Biochemist: The target is the cell division protein SepF homolog from Cyanophora paradoxa.

Target sequence: MTFDYTNSFYNYDQYNNKKFDIVVLKPLKEEEIEYYLMQSLDALRINKAVVFNFEHIDYPLAQRILDSLAGATYALGGDKTCIREKLYFFVPKTVKLQAPNNETPSFF

Starting minibinder sequence: SPDDEFVITLPNEEEDGPIEIVFVMFRGTLYVRPLDEIDELIEELEEKAKRIDEESRRRLLNIIEELKRIRDQ

Co-folded model of the target and the binder:
Amino acid sequence: MTFDYTNSFYNYDQYNNKKFDIVVLKPLKEEEIEYYLMQSLDALRINKAVVFNFEHIDYPLAQRILDSLAGATYALGGDKTCIREKLYFFVPKTVKLQAPNNETPSFF
Amino acid sequence: SPDDEFVITLPNEEEDGPIEIVFVMFRGTLYVRPLDEIDELIEELEEKAKRIDEESRRRLLNIIEELKRIRDQ
Repeated sequence: MTFDYTNSFYNYDQYNNKKFDIVVLKPLKEEEIEYYLMQSLDALRINKAVVFNFEHIDYPLAQRILDSLAGATYALGGDKTCIREKLYFFVPKTVKLQAPNNETPSFF
Repeated sequence: SPDDEFVITLPNEEEDGPIEIVFVMFRGTLYVRPLDEIDELIEELEEKAKRIDEESRRRLLNIIEELKRIRDQ
């Protein structure tokens, strides 16, 4: 298994608010995906938000990982939203995420 | 608390070029949009400003001004 440990999408160059940490993860190879899934879950467990970019991961695998991460996020009490195609944002239970549309009642 | 309120942007590299992501935290609610949708975010927050108390509105208007600065740079 090759892992590109030079990937710098994670960690604490938190812009400007020490109370809200965002980890940005963008796997470049399919063999990295399990590592980044685990990093996402670890971040959510310690109340950090996650931006997960699936751009370089093919659709069948990307959907499976998205489903797994979404399920785990829900189990942790968190929430998610799609920022754009293949770009998802996950929040821990300590963060209230705005519904995609304020006037979408079925969302709540 | 007001001290937990902020506007930040983060870069996000994609094949077609970078897409910055805008985050706004206001009164415990997090808003997130790609930068090319910043006008929609500004409009949403301007509508919210009409419906809240004066102190909160002042803070929200400061956030909106920061978003406009980001948009216009």

All structures and binding outcomes here are computed predictions, not measurements.

For the first round, what is the expected binding outcome of L10V with P34F in the binder?

Structural biologist: Probably much weaker binding, so the starting design stays. In the binder's first strand, Leu10 rests against target Ile22, whereas Val10 meets target Val51 and Leu87. In the third strand, Phe34 keeps proline's contact with target Ile83 but trades Arg84 for Pro100. The binder shifts and loses hydrogen bonds to target Asn53 and Lys26. Either mutation could be responsible.

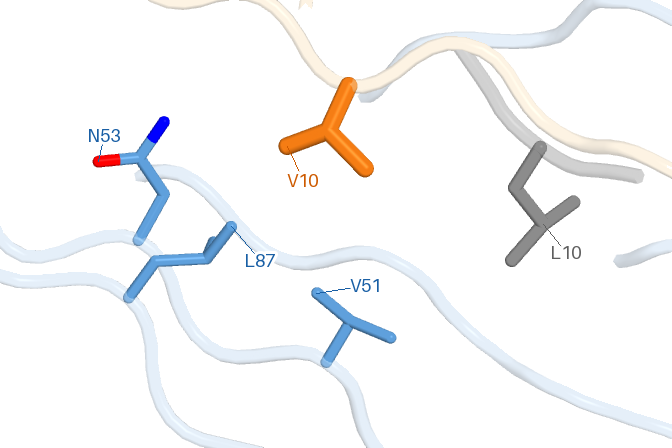
L10V near target Val51, Asn53 and Leu87, with the old binder overlaid on the new pose, the old side chain gray, the new one orange and target residues blue. Throughout, dashed lines are the polar contacts of just the one model drawn; only those that persist from model to model count as bonds in the text.

Biochemist: In the model, does T29V tighten or loosen the complex?

Structural biologist: Neither; predicted binding is about the same, and the mutation is not kept. Replacing threonine's hydroxyl with a methyl moves this third-strand contact from target Gln98 to Lys96. As the pose shifts, the binder's N-terminus picks up target Tyr15 and Asn16 while its first strand loses contacts, which may balance out.

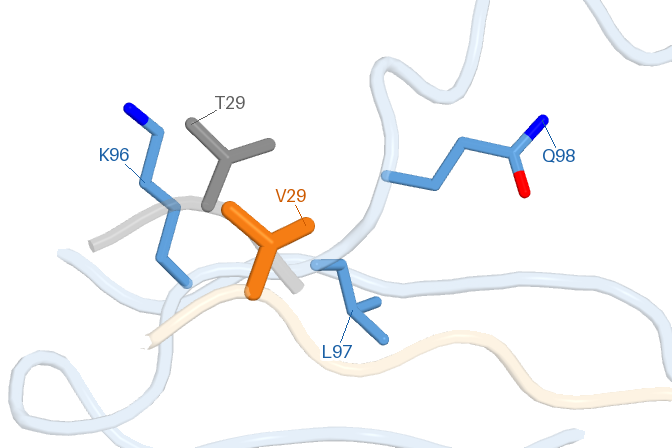
T29V beside target Lys96, Leu97 and Gln98.

Biochemist: What is your verdict on E14F with V32I: a help, a hindrance or neither?

Structural biologist: A predicted help, making this the best design so far. The binder's loop residue Glu14 sits near target Glu55, negative against negative. Phe14 removes that pairing and spreads its ring across target Asn53, Glu55, Arg84 and Leu87. In the third strand, Ile32 retains valine's contacts with target Ile83 and Phe89 and also reaches Leu97. Both changes plausibly improve packing, although binder Asp36 loses its salt bridge to target Arg84.

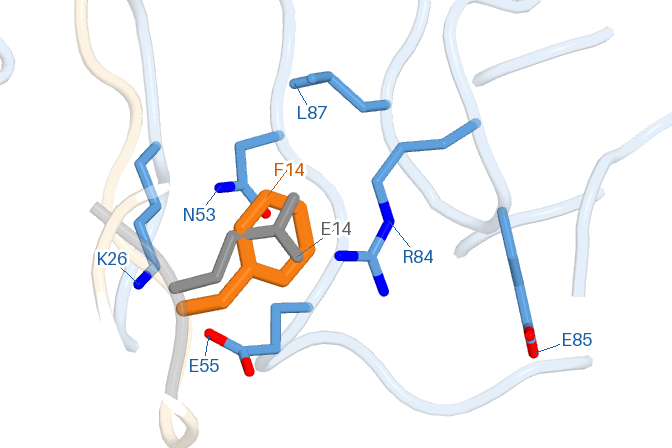
E14F among target Asn53, Glu55, Arg84 and Leu87.

Biochemist: On that background, what do you expect from L30N with E44L?

Structural biologist: Probably greatly diminished binding, so neither is kept. The binder's third-strand Leu30 nestles against target Phe20, Phe89 and Val95. Asn30 preserves the backbone pairing with target Lys96 and Gln98 and adds a hydrogen bond to the Lys96 backbone, but loses both aromatic partners, and the pose moves. Binder position 44, in the first helix, only grazes target Gln98 either way, so lost hydrophobic packing at position 30 is the likelier cause.

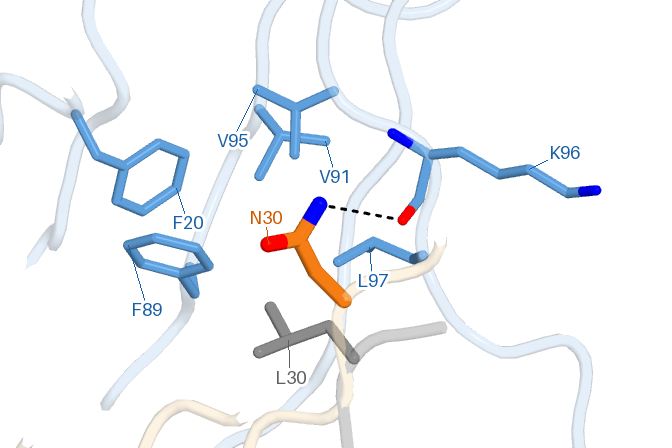
L30N near target Phe20, Phe89, Val95 and Lys96.

Biochemist: Do I8Y and E15K together tighten or loosen the modelled complex?

Structural biologist: Neither; it scores much like the best design so far, which stays. In the first strand, Ile8 hardly reaches target Ile22, while the larger Tyr8 contacts target Tyr10, Lys19 and Ile22. In the loop, Lys15 removes a like-charge pairing with target Glu55, keeping the backbone hydrogen bond to it and the contact with target His56. Both look favorable, so the contacts don't explain the lack of gain.

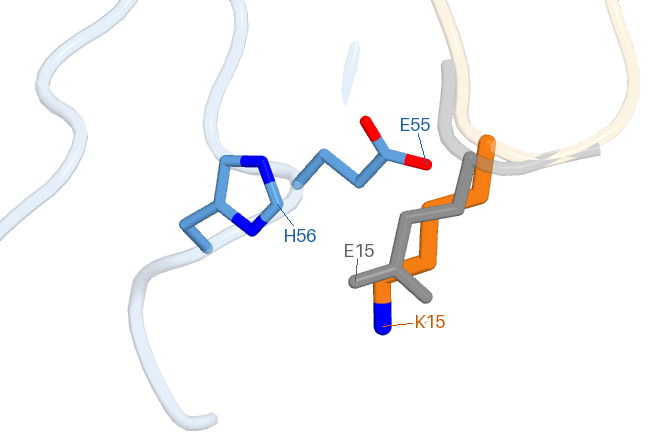
E15K beside target Glu55 and His56.

Biochemist: Is F23L a help, a hindrance or neither?

Structural biologist: A help in the prediction, and it carries forward. In the binder's second strand, Phe23 touches target Phe20, Ile22 and Phe89; Leu23 retains only Phe89. Binder Leu10 gains target Val24, but binder Asn12 loses its hydrogen bond to target Asn53. A smaller hydrophobic side chain may let the surfaces settle together more comfortably, though the contacts alone don't account for the improvement.

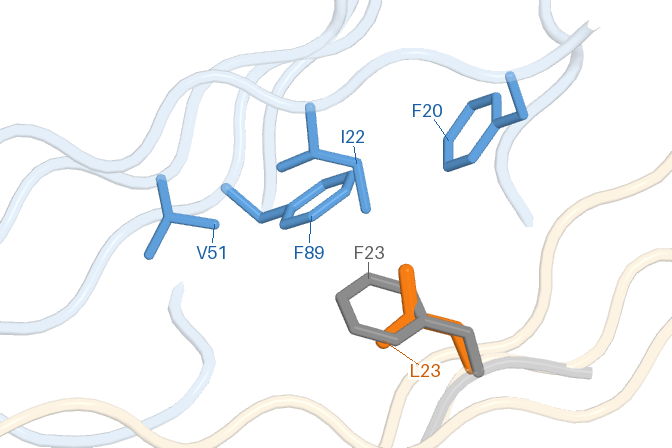
F23L near target Phe20, Ile22, Val51 and Phe89.

Biochemist: What is the expected outcome of R33Y with E44K?

Structural biologist: Probably improved binding, so both join the best design so far. The binder's third-strand Arg33 contacts target Pro100, while Tyr33 covers Ala99 as well. Aromatic rings often stack well against proline, which may matter here. Lys44, like the glutamate before it, just brushes target Gln98, and binder Asp16 gains a salt bridge to target Arg84. This round cannot divide the credit between the mutations.

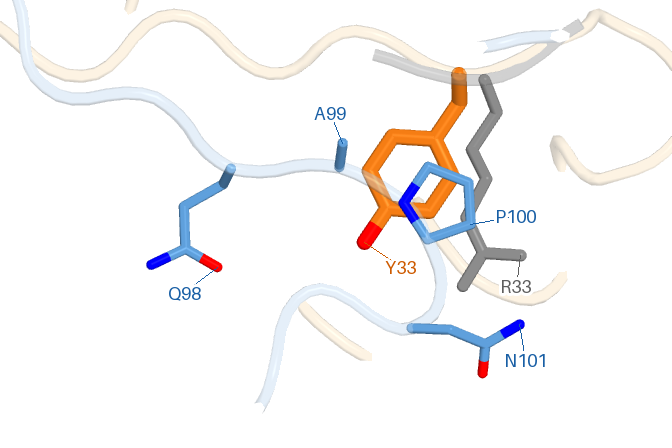
R33Y alongside target Gln98, Ala99, Pro100 and Asn101.

Biochemist: Does the modelled complex tighten or loosen with D3E and N12L?

Structural biologist: Neither; predicted binding hardly changes, and both are set aside. Near the binder's N-terminus, Asp3 skims target Asn16 and Lys18, while Glu3 makes a backbone hydrogen bond to Lys18. First-strand Asn12 touches target Leu87, and Leu12 adds target Tyr5, Val24, Val51 and Phe89. However, binder Leu10 loses target Tyr10 and Ile22, so the new hydrophobic contacts may merely replace old ones.

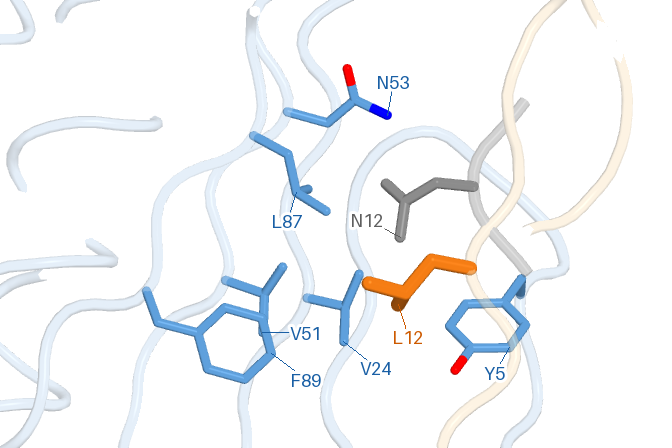
N12L among target Tyr5, Val24, Val51, Leu87 and Phe89.

Biochemist: Your verdict on D4V with F6E?

Structural biologist: A predicted hindrance, so neither stays. The binder's first-strand Phe6 lies against target Tyr12 and Phe20. Glu6 still touches both and hydrogen-bonds to target Tyr12 and Asn16. In the preceding loop, Val4 contacts target Phe20, which Asp4 scarcely reaches, and the pose shifts. The new hydrogen bonds may not repay the cost of putting a charge against aromatic rings, though neither mutation is tested alone.

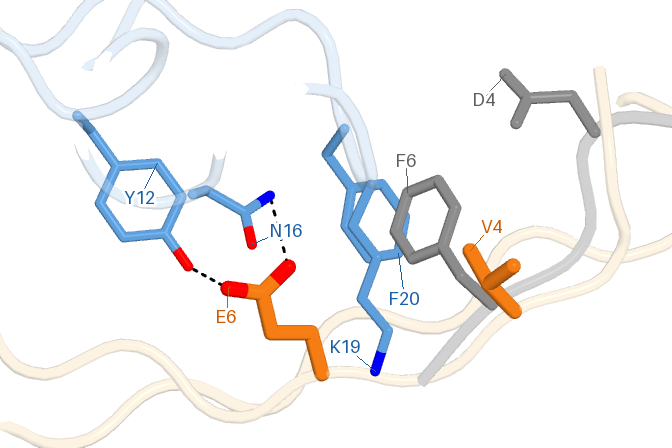
F6E and D4V near target Tyr12, Asn16, Lys19 and Phe20, with the old binder overlaid on the new pose.

Biochemist: What binding outcome do you expect from N12W?

Structural biologist: Probably diminished binding, so the binder keeps Asn12. Tryptophan gives up asparagine's contact with target Leu87 for Tyr10, Val24 and Val51. Next door, binder Glu13 loses its backbone hydrogen bonds to target Lys26 and Asn53. Since leucine is tolerated here alongside D3E, I suspect bulk more than hydrophobicity.

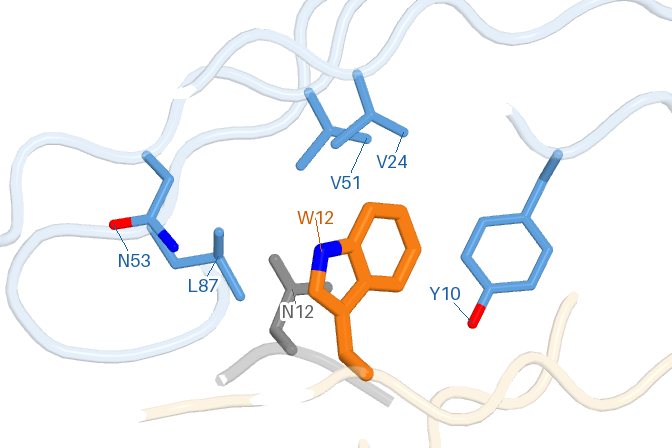
N12W near target Tyr10, Val24, Val51 and Leu87.

Biochemist: In the model, do I8E and F14L tighten or loosen the complex?

Structural biologist: They loosen the modelled complex severely and are dropped. Beforehand, binder Ile8 contacts target Tyr12, and binder Phe14 lies across target Asn53, Glu55, Arg84, Lys86 and Leu87. The variant cannot be placed reliably, so its contacts are unknown. A new charge in the first strand and the loss of the loop's ring could both contribute.

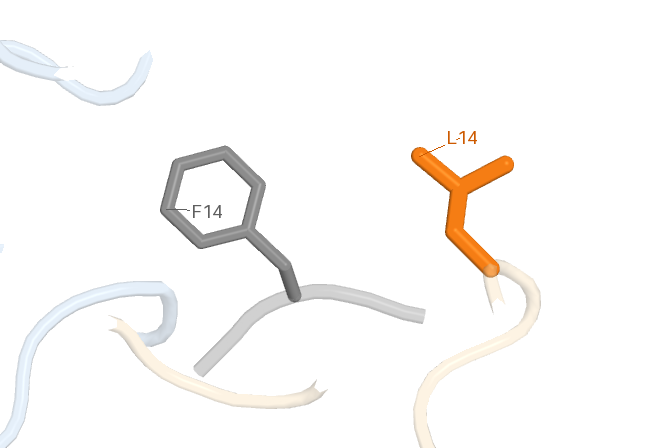
F14L with the old binder overlaid on the new pose and no target residue near enough to draw.

Biochemist: Would F14Y with G28I help, hinder or do neither?

Structural biologist: Hinder, by a large predicted margin, so the best design so far stands. The pose shifts, and Tyr14 leaves phenylalanine's site for target Phe9, Tyr10, Lys26 and Leu28, hydrogen-bonding to the target backbone at Ser8 and Lys26. In another binder loop, Ile28 keeps glycine's backbone pairing with target Lys96. The hydroxyl may favor a different site, or isoleucine may strain a turn suited to glycine.

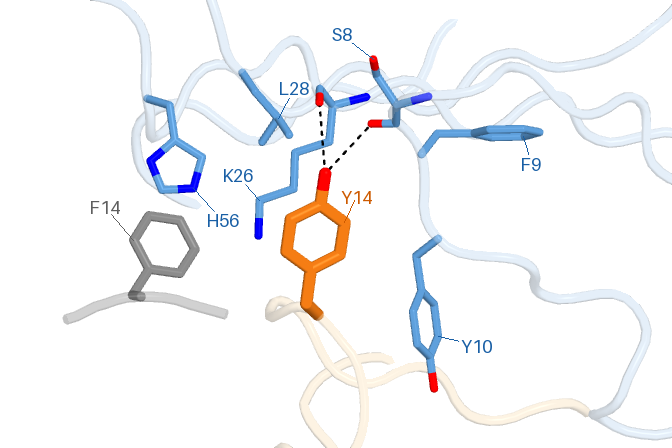
F14Y near target Ser8, Phe9, Tyr10, Lys26 and Leu28, with the old binder overlaid on the new pose.

Biochemist: What is the expected outcome of F14G alone?

Structural biologist: Probably weaker binding, so Phe14 stays. The ring's broad contact, spanning target Asn53, Glu55, Arg84, Lys86 and Leu87, shrinks to a glancing touch on Glu55. Binder Glu13 also loses its backbone hydrogen bond to target Lys26. This round isolates position 14 and suggests that phenylalanine supplies useful packing, although glycine may also make the loop too flexible.

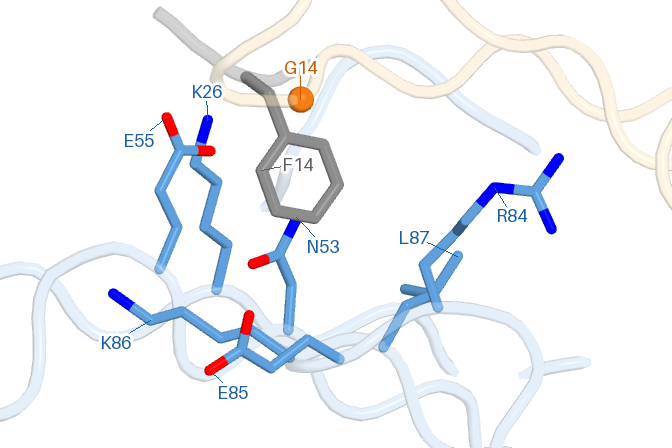
F14G near target Asn53, Glu55, Arg84, Lys86 and Leu87.

Biochemist: Does F14G combined with L61E tighten or loosen the modelled complex?

Structural biologist: It is predicted to loosen it, and neither mutation is kept. Gly14 holds none of phenylalanine's contacts steadily, and binder Glu13 loses its backbone hydrogen bonds to target Lys26 and Asn53. Position 61, in the binder's second helix, has no lasting target contact as leucine or glutamate. F14G alone is already unfavorable, so L61E need not be to blame.

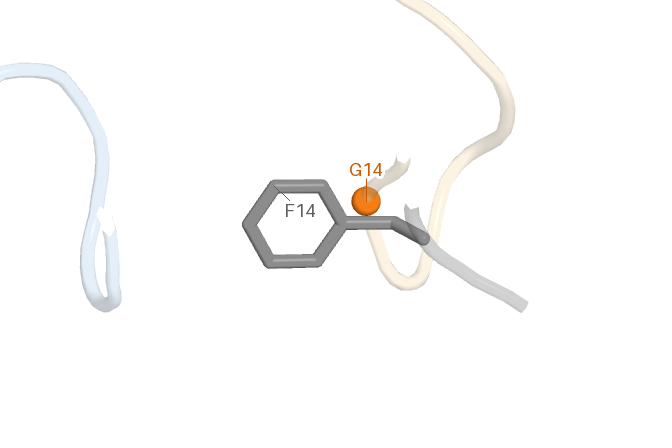
F14G with the old binder superimposed on the new pose and no target residue close enough to show.

Biochemist: And your verdict on F14E with L30T?

Structural biologist: A major predicted hindrance, so both are rejected. No dependable binding arrangement emerges, leaving only the old contacts to reason from. Glu14 would return a negative charge to the ring's site beside target Glu55. Thr30 is shorter and more polar than the leucine that rests against target Phe20 and Val95. Either could do the damage.

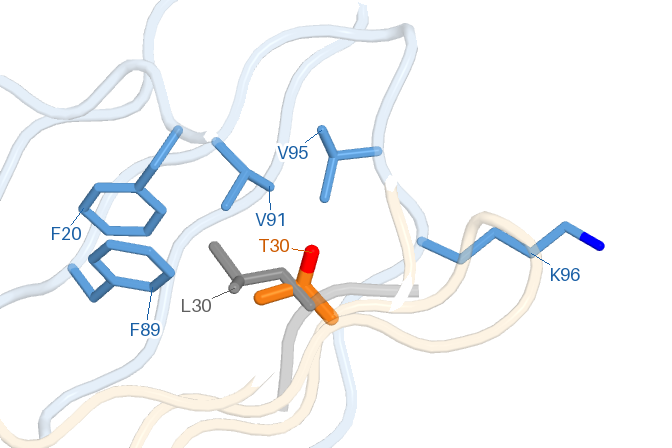
L30T near target Phe20, Phe89, Val95 and Lys96.

Biochemist: Which design ranks highest overall?

Structural biologist: The one carrying E14F, F23L, V32I, R33Y and E44K, which is predicted to bind far better than the starting design.

Its sequence: SPDDEFVITLPNEFEDGPIEIVLVMFRGTLYIYPLDEIDELIEKLEEKAKRIDEESRRRLLNIIEELKRIRDQ

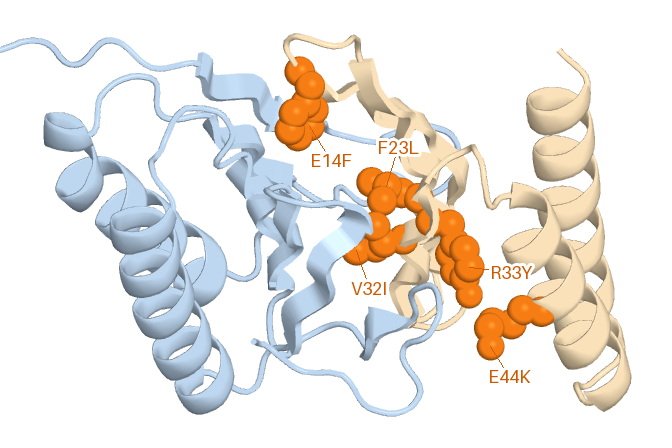
The whole final complex, with the target pale blue, the binder pale orange and side chains that differ from the start as orange spheres.

Biochemist: What does this target want from a binder?

Structural biologist: The predictions favor a binder strand that pairs its backbone with target Lys96 and Gln98 and presents hydrophobic side chains: Leu30 toward target Phe20 and Val95, and Ile32 toward target Ile83, Phe89 and Leu97. Binder Tyr33 appears to suit target Ala99 and Pro100. The evidence for each of these comes from paired mutations.

Single mutations support leucine over phenylalanine at binder position 23, against target Phe89, and phenylalanine over glycine at position 14, across target Asn53, Glu55, Arg84 and Leu87. Every variant that replaces Phe14 has poorer predicted binding.

The predictions also discourage tryptophan at binder position 12 and, less certainly, polar side chains at 30 and negative charges at 6, 8 and 14. They favor preserving the hydrophobic fit over simply adding contacts or hydrogen bonds.